The target is a winged helix-turn-helix domain-containing protein from Nocardioides.

Target sequence: MPRIARPDLPDVVEQAVEVFGARVRVALLRALNEHGPCTKAELHRLLGGSEANLHTHLMALEQAGVVRADPPRSDESGPVIRRYTVEHGQVEVLLEALGQAVRAPR

Starting nanobody, numbered sequentially along the chain: QVQLQESGGGLVQAGGSLRLSCAASGSIDNIIAMGWYRQAPGKLRELVAAIIDPDYPIYADSVKGRFTISRDNAKNTVYLQMNSLKAEDTAVYYCNAFKKEGGRIRNYWGQGTQVTVSS

Predicted starting complex, target first:
Amino acid sequence: MPRIARPDLPDVVEQAVEVFGARVRVALLRALNEHGPCTKAELHRLLGGSEANLHTHLMALEQAGVVRADPPRSDESGPVIRRYTVEHGQVEVLLEALGQAVRAPR
Amino acid sequence: QVQLQESGGGLVQAGGSLRLSCAASGSIDNIIAMGWYRQAPGKLRELVAAIIDPDYPIYADSVKGRFTISRDNAKNTVYLQMNSLKAEDTAVYYCNAFKKEGGRIRNYWGQGTQVTVSS
């Protein structure tokens, strides 16, 4: 049976759903807001669960532009301990886009 | 790659006005939001105003009613009209473009332009 076609949403709304539509991603953002810059190990200690799953979600947040790694990623890097922070303004853009999509027209 | 060219910063007296411009060039397809952020010394960079594609403006509470963001699609340029400026508006203002590239969102930033509001 074919799946129902995906709704046609604006790209910014699709991105908001991808960022905020997973419990782990929301929990990562909350932890970073509460504790400031964290390493992946610190986030894992705070949140528990699988390190591989946490890594996957953290990378997704970075690729979505709502989390920044320090130092930044580089092809030439060896093992590097990174600290992650929230890009608060980008989070605000996505929250407003989502709100605009679901609120009544003005 | 997107290049962002800011202009319009400067020194202005409190109560005055200033207009910032940000021209986008390069691979400018699929920009899903453009806008302005600011950073004062010792503070985190904060959103000032953005236009969310296709044409939905948003503003930080601290600037609502004083600042107006607009876009000229023919010139790929976003403007920030800043009226009733206060000392608290003193900051480096950065243009930002939020662009979808494949399955990823990339942030592009300008070099920043200084706005200084004297009393």

All structures and substitution effects described here were computed, and none was measured in an experiment.

## Mutant 1: I32L

With I32L in CDR1, the nanobody scored above the starting sequence. Leucine lay against the target's D11 and V12 just as isoleucine had, while the binder's L47 lost contact with target V93. These contacts do not explain the gain, although leucine's different branching may fit the helix surface better. I32L became part of the parent sequence.

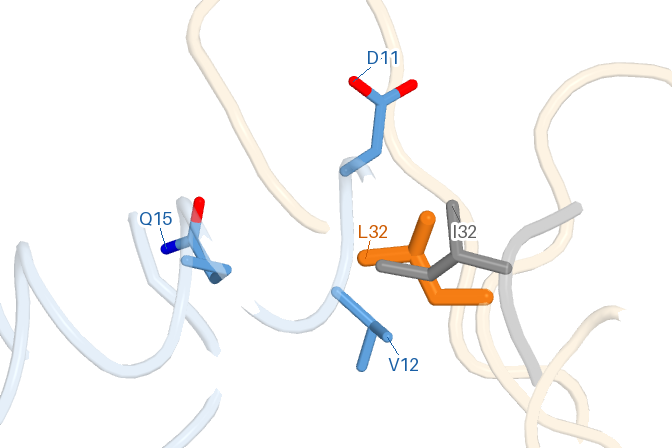
I32L beside target D11, V12 and Q15, with the old side chain in gray, the new one in orange and target residues in blue. Throughout, dashed lines are the polar contacts of just the one model drawn; the discussion ignores those that don't recur across predictions.

## Mutant 2: F98A

The predicted effect of F98A, in CDR3, was negative. The phenylalanine ring had covered target G65, Q90 and L94, whereas alanine only grazed Q90. The binder's N107 also lost its hydrogen bond to the backbone of target G65, suggesting that the ring both fills space and steadies its neighbors. The parent kept F98.

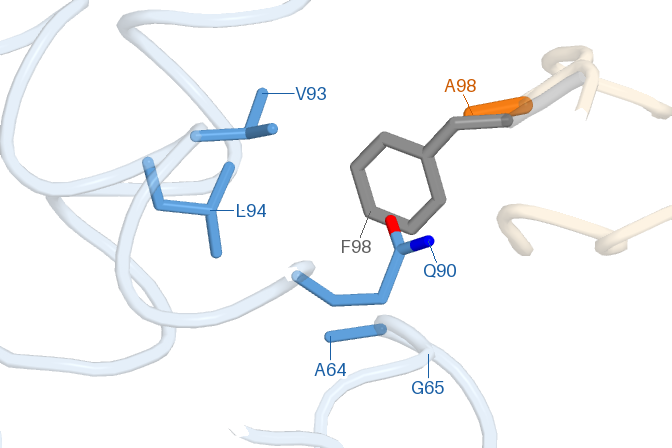
F98A with target A64, G65, Q90, V93 and L94.

## Mutant 3: F98V

F98V ranked worse than the parent and was dropped. Valine hardly reached target Q90 and missed G65 and L94. In the binder, R104 lost its contact with target Q63, I105 its backbone hydrogen bond to that residue, and N107 its bond to target G65. Being hydrophobic is apparently not enough at position 98.

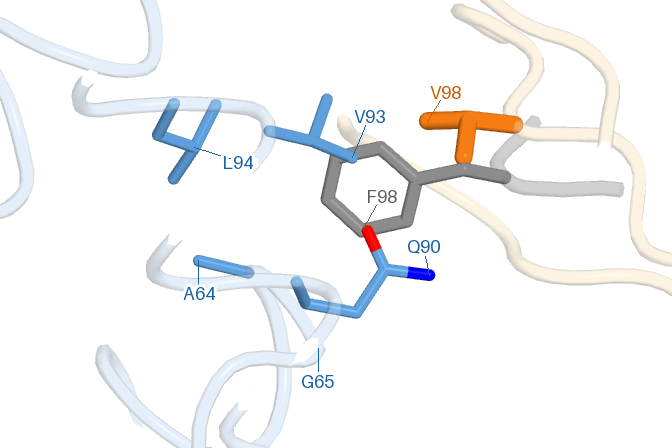
F98V among target A64, G65, Q90, V93 and L94.

## Mutant 4: N96S

The modelled interface deteriorated with N96S, at the base of CDR3. Asparagine had formed a hydrogen bond with target Q90, and serine, though also polar, was probably too short to replace it. A new contact between the binder's F98 and target V93 did not compensate, so asparagine stayed.

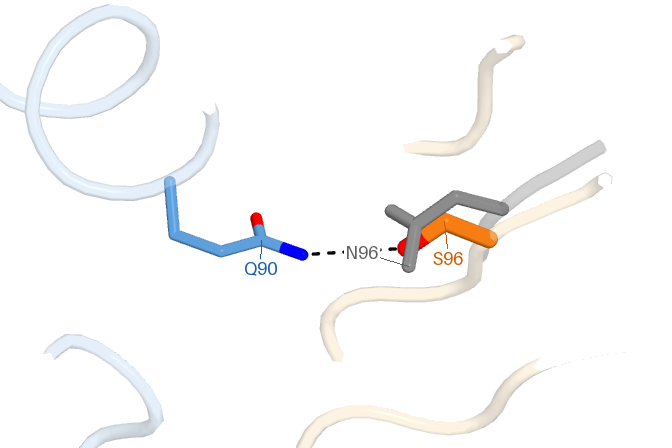
N96S next to target Q90.

## Mutant 5: N30R/G103L

Combining N30R in CDR1 with G103L in CDR3 made the nanobody more likely to bind, by the model. Where asparagine had only brushed target D11, the longer, positively charged arginine formed a salt bridge. Glycine had been in marginal contact with target Q63, and leucine found no lasting partner. The salt bridge is the more obvious explanation, but neither substitution was tested alone. Both entered the parent sequence.

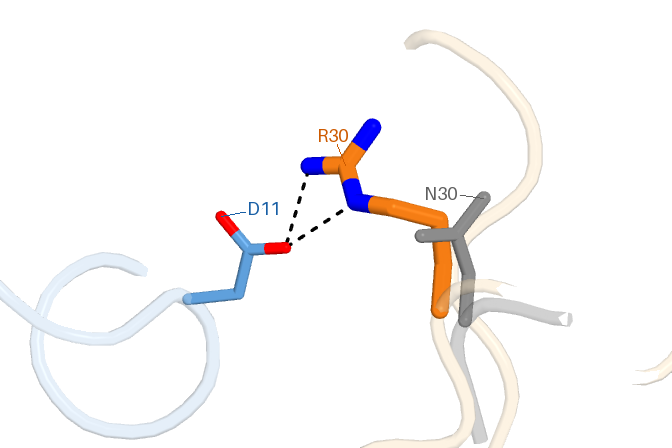
N30R next to target D11.

## Mutant 6: I52R

The CDR2 substitution I52R scored below the updated parent and was not kept. Isoleucine had nestled among target V12, V93, E96 and A97. Arginine retained V12 and A97 and made a salt bridge with E96, but gave up V93, while the binder's I58 picked up target E92. Placing a charge on this mostly nonpolar patch may have cost more than the salt bridge returned.

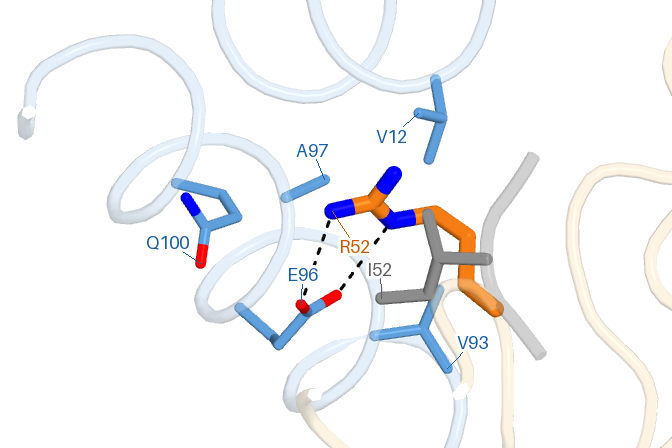
I52R with target V12, V93, E96, A97 and Q100.

## Mutant 7: A33V

A33V, in CDR1, had a negative predicted effect. Both side chains rested on target V93, and the losses appeared in the binder's CDR3. F98 parted from target G65, and N107 lost its hydrogen bond to G65 and its close packing with target Q90. The extra bulk may have nudged that loop out of place, and alanine was retained.

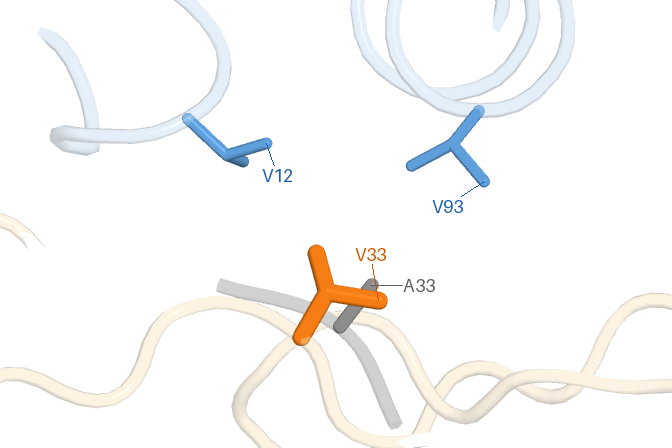
A33V beside target V12 and V93.

## Mutant 8: I105V

The modelled interface improved with I105V in CDR3. Like isoleucine, valine sat against target Q15 and A64 and shared a backbone hydrogen bond with Q63. What was new was a hydrogen bond from the binder's K100 to target Q15, perhaps because the smaller side chain left room for the pair to meet. I105V joined the parent sequence.

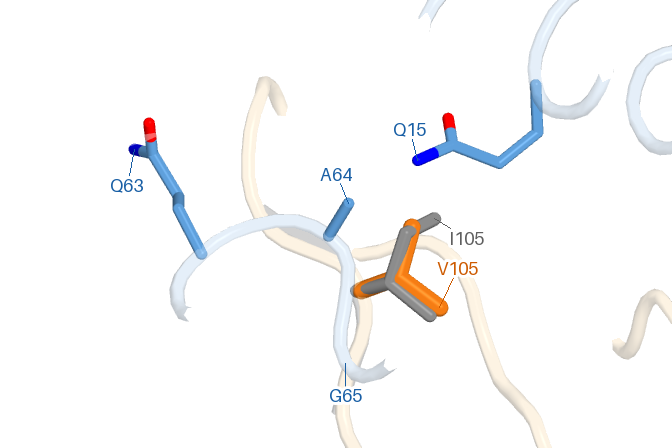
I105V with target Q15, Q63, A64 and G65.

## Mutant 9: F98D

F98D ranked far worse than the parent and was discarded. Aspartate made a hydrogen bond to target Q90 but surrendered the ring's packing against G65, Q90 and L94. The binder's Y56 gained contact with target E96, while its N107 lost hold of both target G65 and Q90. A carboxylate is costly to remove from water, which probably added to the penalty of losing the ring.

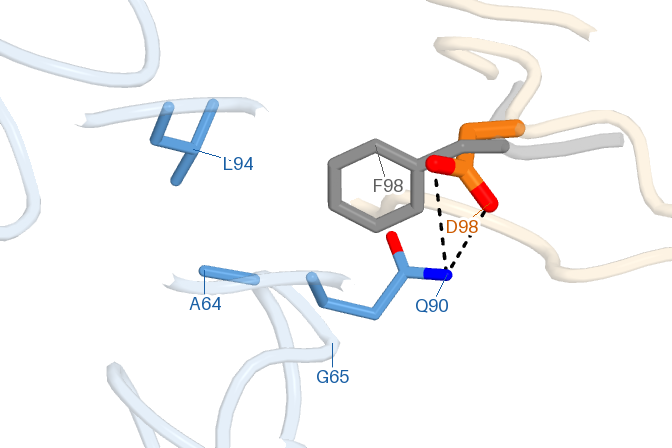
F98D among target A64, G65, Q90 and L94.

## Mutant 10: F98Y

The predicted effect of F98Y was roughly neutral. Tyrosine preserved the ring contacts with target G65, Q90 and L94 and added a hydrogen bond to the backbone of A64. This supports the idea that the aromatic ring is what matters, with the new bond perhaps only repaying the hydroxyl's lost contact with water. The parent was unchanged.

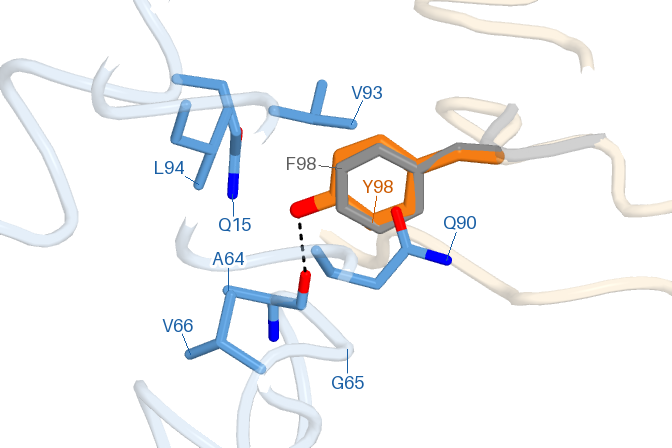
F98Y with nearby target residues, including A64, G65, Q90 and L94.

## Mutant 11: L32A/F98I

The L32A/F98I mutant was less likely to bind, by the model. Leucine 32 had by now been touching target D11, V12 and Q15, and alanine reached only V12. At position 98, isoleucine traded the ring's contacts for glancing ones with target Q90 and V93.

Elsewhere in the binder, A33 left target V93, and K100 and V105 lost their hydrogen bonds to target Q15 and Q63. In the framework, Y37 gained hydrogen bonds to the target backbone and R45 a salt bridge to target E87. Either smaller side chain could have caused the decline, and neither was kept.

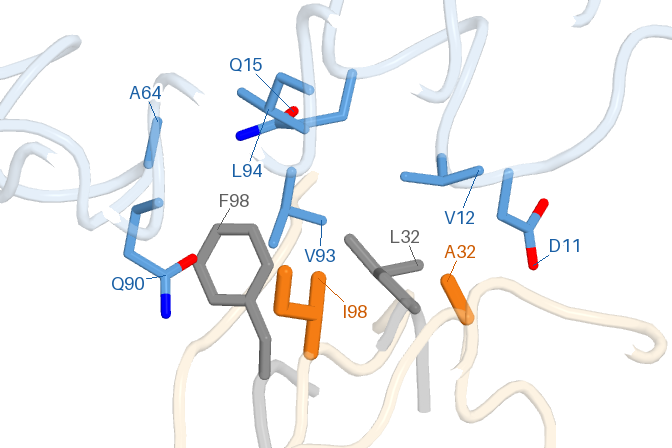
L32A/F98I with target D11, V12, Q15, A64, Q90, V93 and L94.

## Mutant 12: R104Q

R104Q, in CDR3, scored about level with the parent. Glutamine leaned on target Q63 as arginine had, so this contact does not seem to need a positive charge. Arginine remained in the parent sequence.

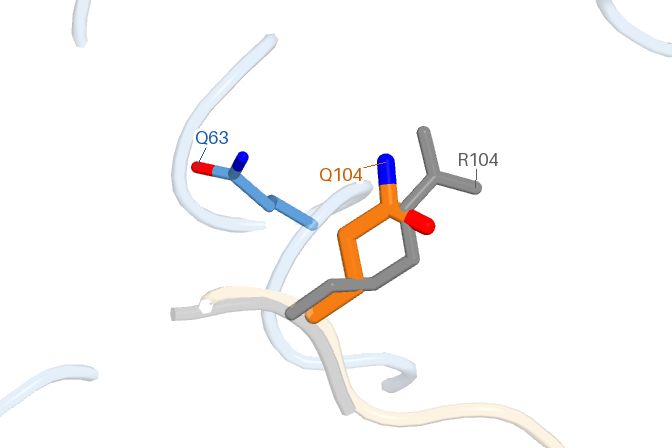
R104Q next to target Q63.

## Mutant 13: I52L/Y56W

Together, the CDR2 substitutions I52L/Y56W ranked worse and were set aside. Leucine met the same target residues as isoleucine (V12, V93, E96 and A97), and tryptophan took over tyrosine's contact with target Q100. The binder's P54 gained target P10, while its A33 lost target V93. Such similar contacts neither explain the result well nor single out a substitution.

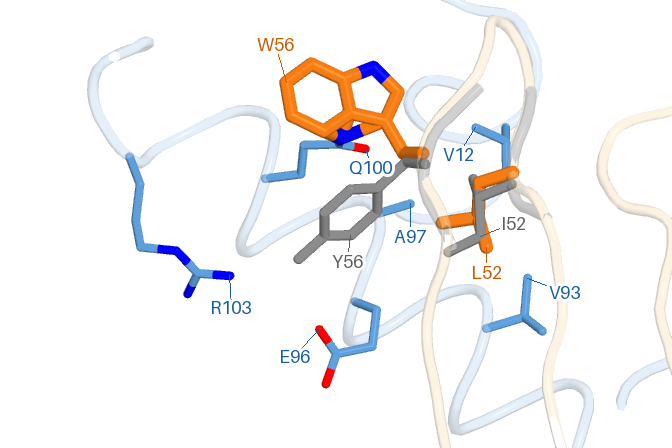
I52L/Y56W with target V12, V93, E96, A97, Q100 and R103.

## Mutant 14: I52T/V105F

With I52T/V105F, the modelled interface deteriorated sharply. Threonine held on to target V12 but lost V93, E96 and A97. Phenylalanine kept valine's contacts with target Q15, Q63 and A64, yet the binder's L32, A33 and F98 separated from target Q15, V93 and G65, respectively. An underfilled patch at 52 and crowding at 105 may both have contributed. The parent stayed as it was.

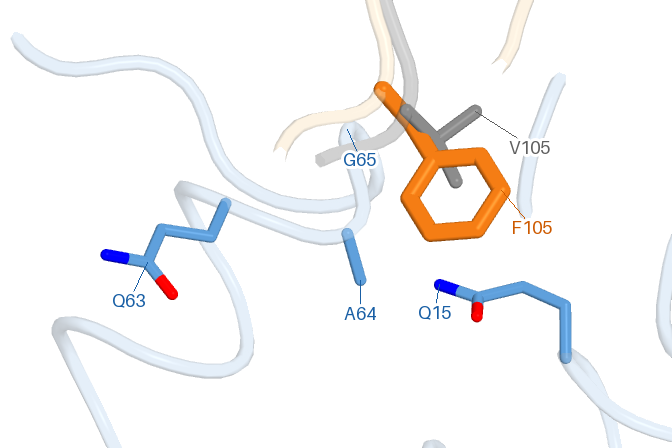
V105F beside target Q15, Q63, A64 and G65.

## Mutant 15: L32V/I52W

L32V/I52W scored far below the parent and was not carried forward. Valine kept target D11 and V12 but fell short of Q15, while tryptophan added target Q100 to isoleucine's partners. The binder's L47 gained target V93, but its A33, F98 and K100 lost their links to target V93, G65 and Q15, respectively. The large indole may have propped the surfaces apart, though its effect cannot be separated from that of L32V.

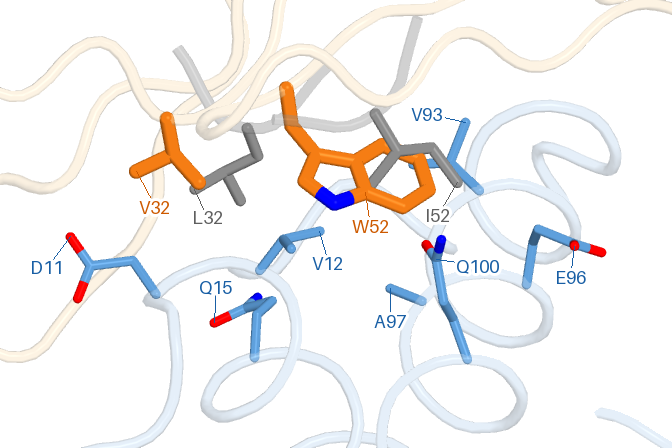
L32V/I52W with target D11, V12, Q15, V93, E96, A97 and Q100.

## Mutant 16: I52T/V105S

For I52T/V105S the predicted effect was negative, and neither substitution was adopted. Threonine again reached only target V12, and the binder's A33 again lost target V93. Serine kept the links to target Q63 and A64 and replaced valine's packing against Q15 with a hydrogen bond. The decline was smaller than with I52T/V105F, so alongside T52, at least, a small polar residue at 105 was tolerated better than a bulky ring.

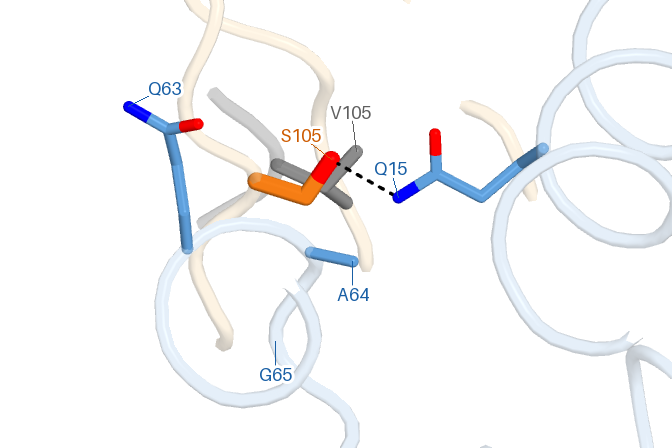
V105S beside target Q15, Q63, A64 and G65.

## Mutant 17: Y56E

Y56E left the nanobody less likely to bind, by the model. Tyrosine had lain against target Q100, which glutamate scarcely reached. The binder's A33 and I52 also lost target V93, and its L47 lost target G89. Removal of the ring and repulsion from nearby target E96 are both plausible causes. Tyrosine was kept.

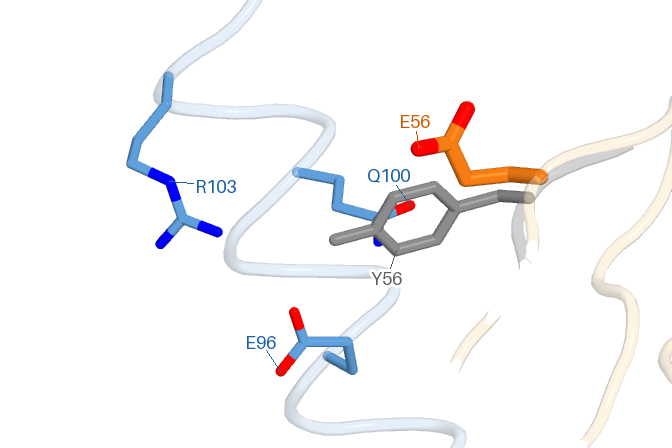
Y56E with target E96, Q100 and R103.

## What this target wants from a binder

The best design carried N30R/I32L/G103L/I105V and ranked far better than the starting nanobody, with moderate confidence in its predicted interface.

Final sequence: QVQLQESGGGLVQAGGSLRLSCAASGSIDRILAMGWYRQAPGKLRELVAAIIDPDYPIYADSVKGRFTISRDNAKNTVYLQMNSLKAEDTAVYYCNAFKKEGLRVRNYWGQGTQVTVSS

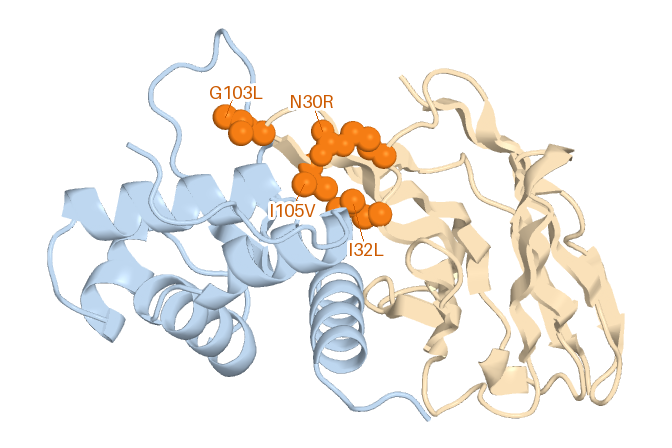
The final complex, with the target in pale blue, the binder in pale orange and the side chains that differ from the start as orange spheres.

The predictions favor a snug hydrophobic center. Binder position 98 needs an aromatic ring, phenylalanine or tyrosine, over target G65, Q90 and L94. Isoleucine at 52 suits the target's V12, V93 and A97, although most alternatives were tested only in pairs. Around these, the preferred binder residues are leucine at 32 against target V12, a small alanine at 33, valine at 105 against target Q15 and A64, and tyrosine at 56 against target Q100.

The favored polar contacts center on target Q90, which forms hydrogen bonds with the binder's Y37, N96 and N107. The binder's K100 bonds to target Q15, and its CDR3 backbone pairs with target Q63. Arginine at 30 complements target D11, though its benefit was seen only together with G103L.

The predictions argue against nonaromatic residues at 98, a shorter side chain at 96, extra bulk at 33 and probably 105, arginine at 52 and glutamate at 56. A new salt bridge or hydrogen bond did not pay off in these models when it came at the expense of hydrophobic packing.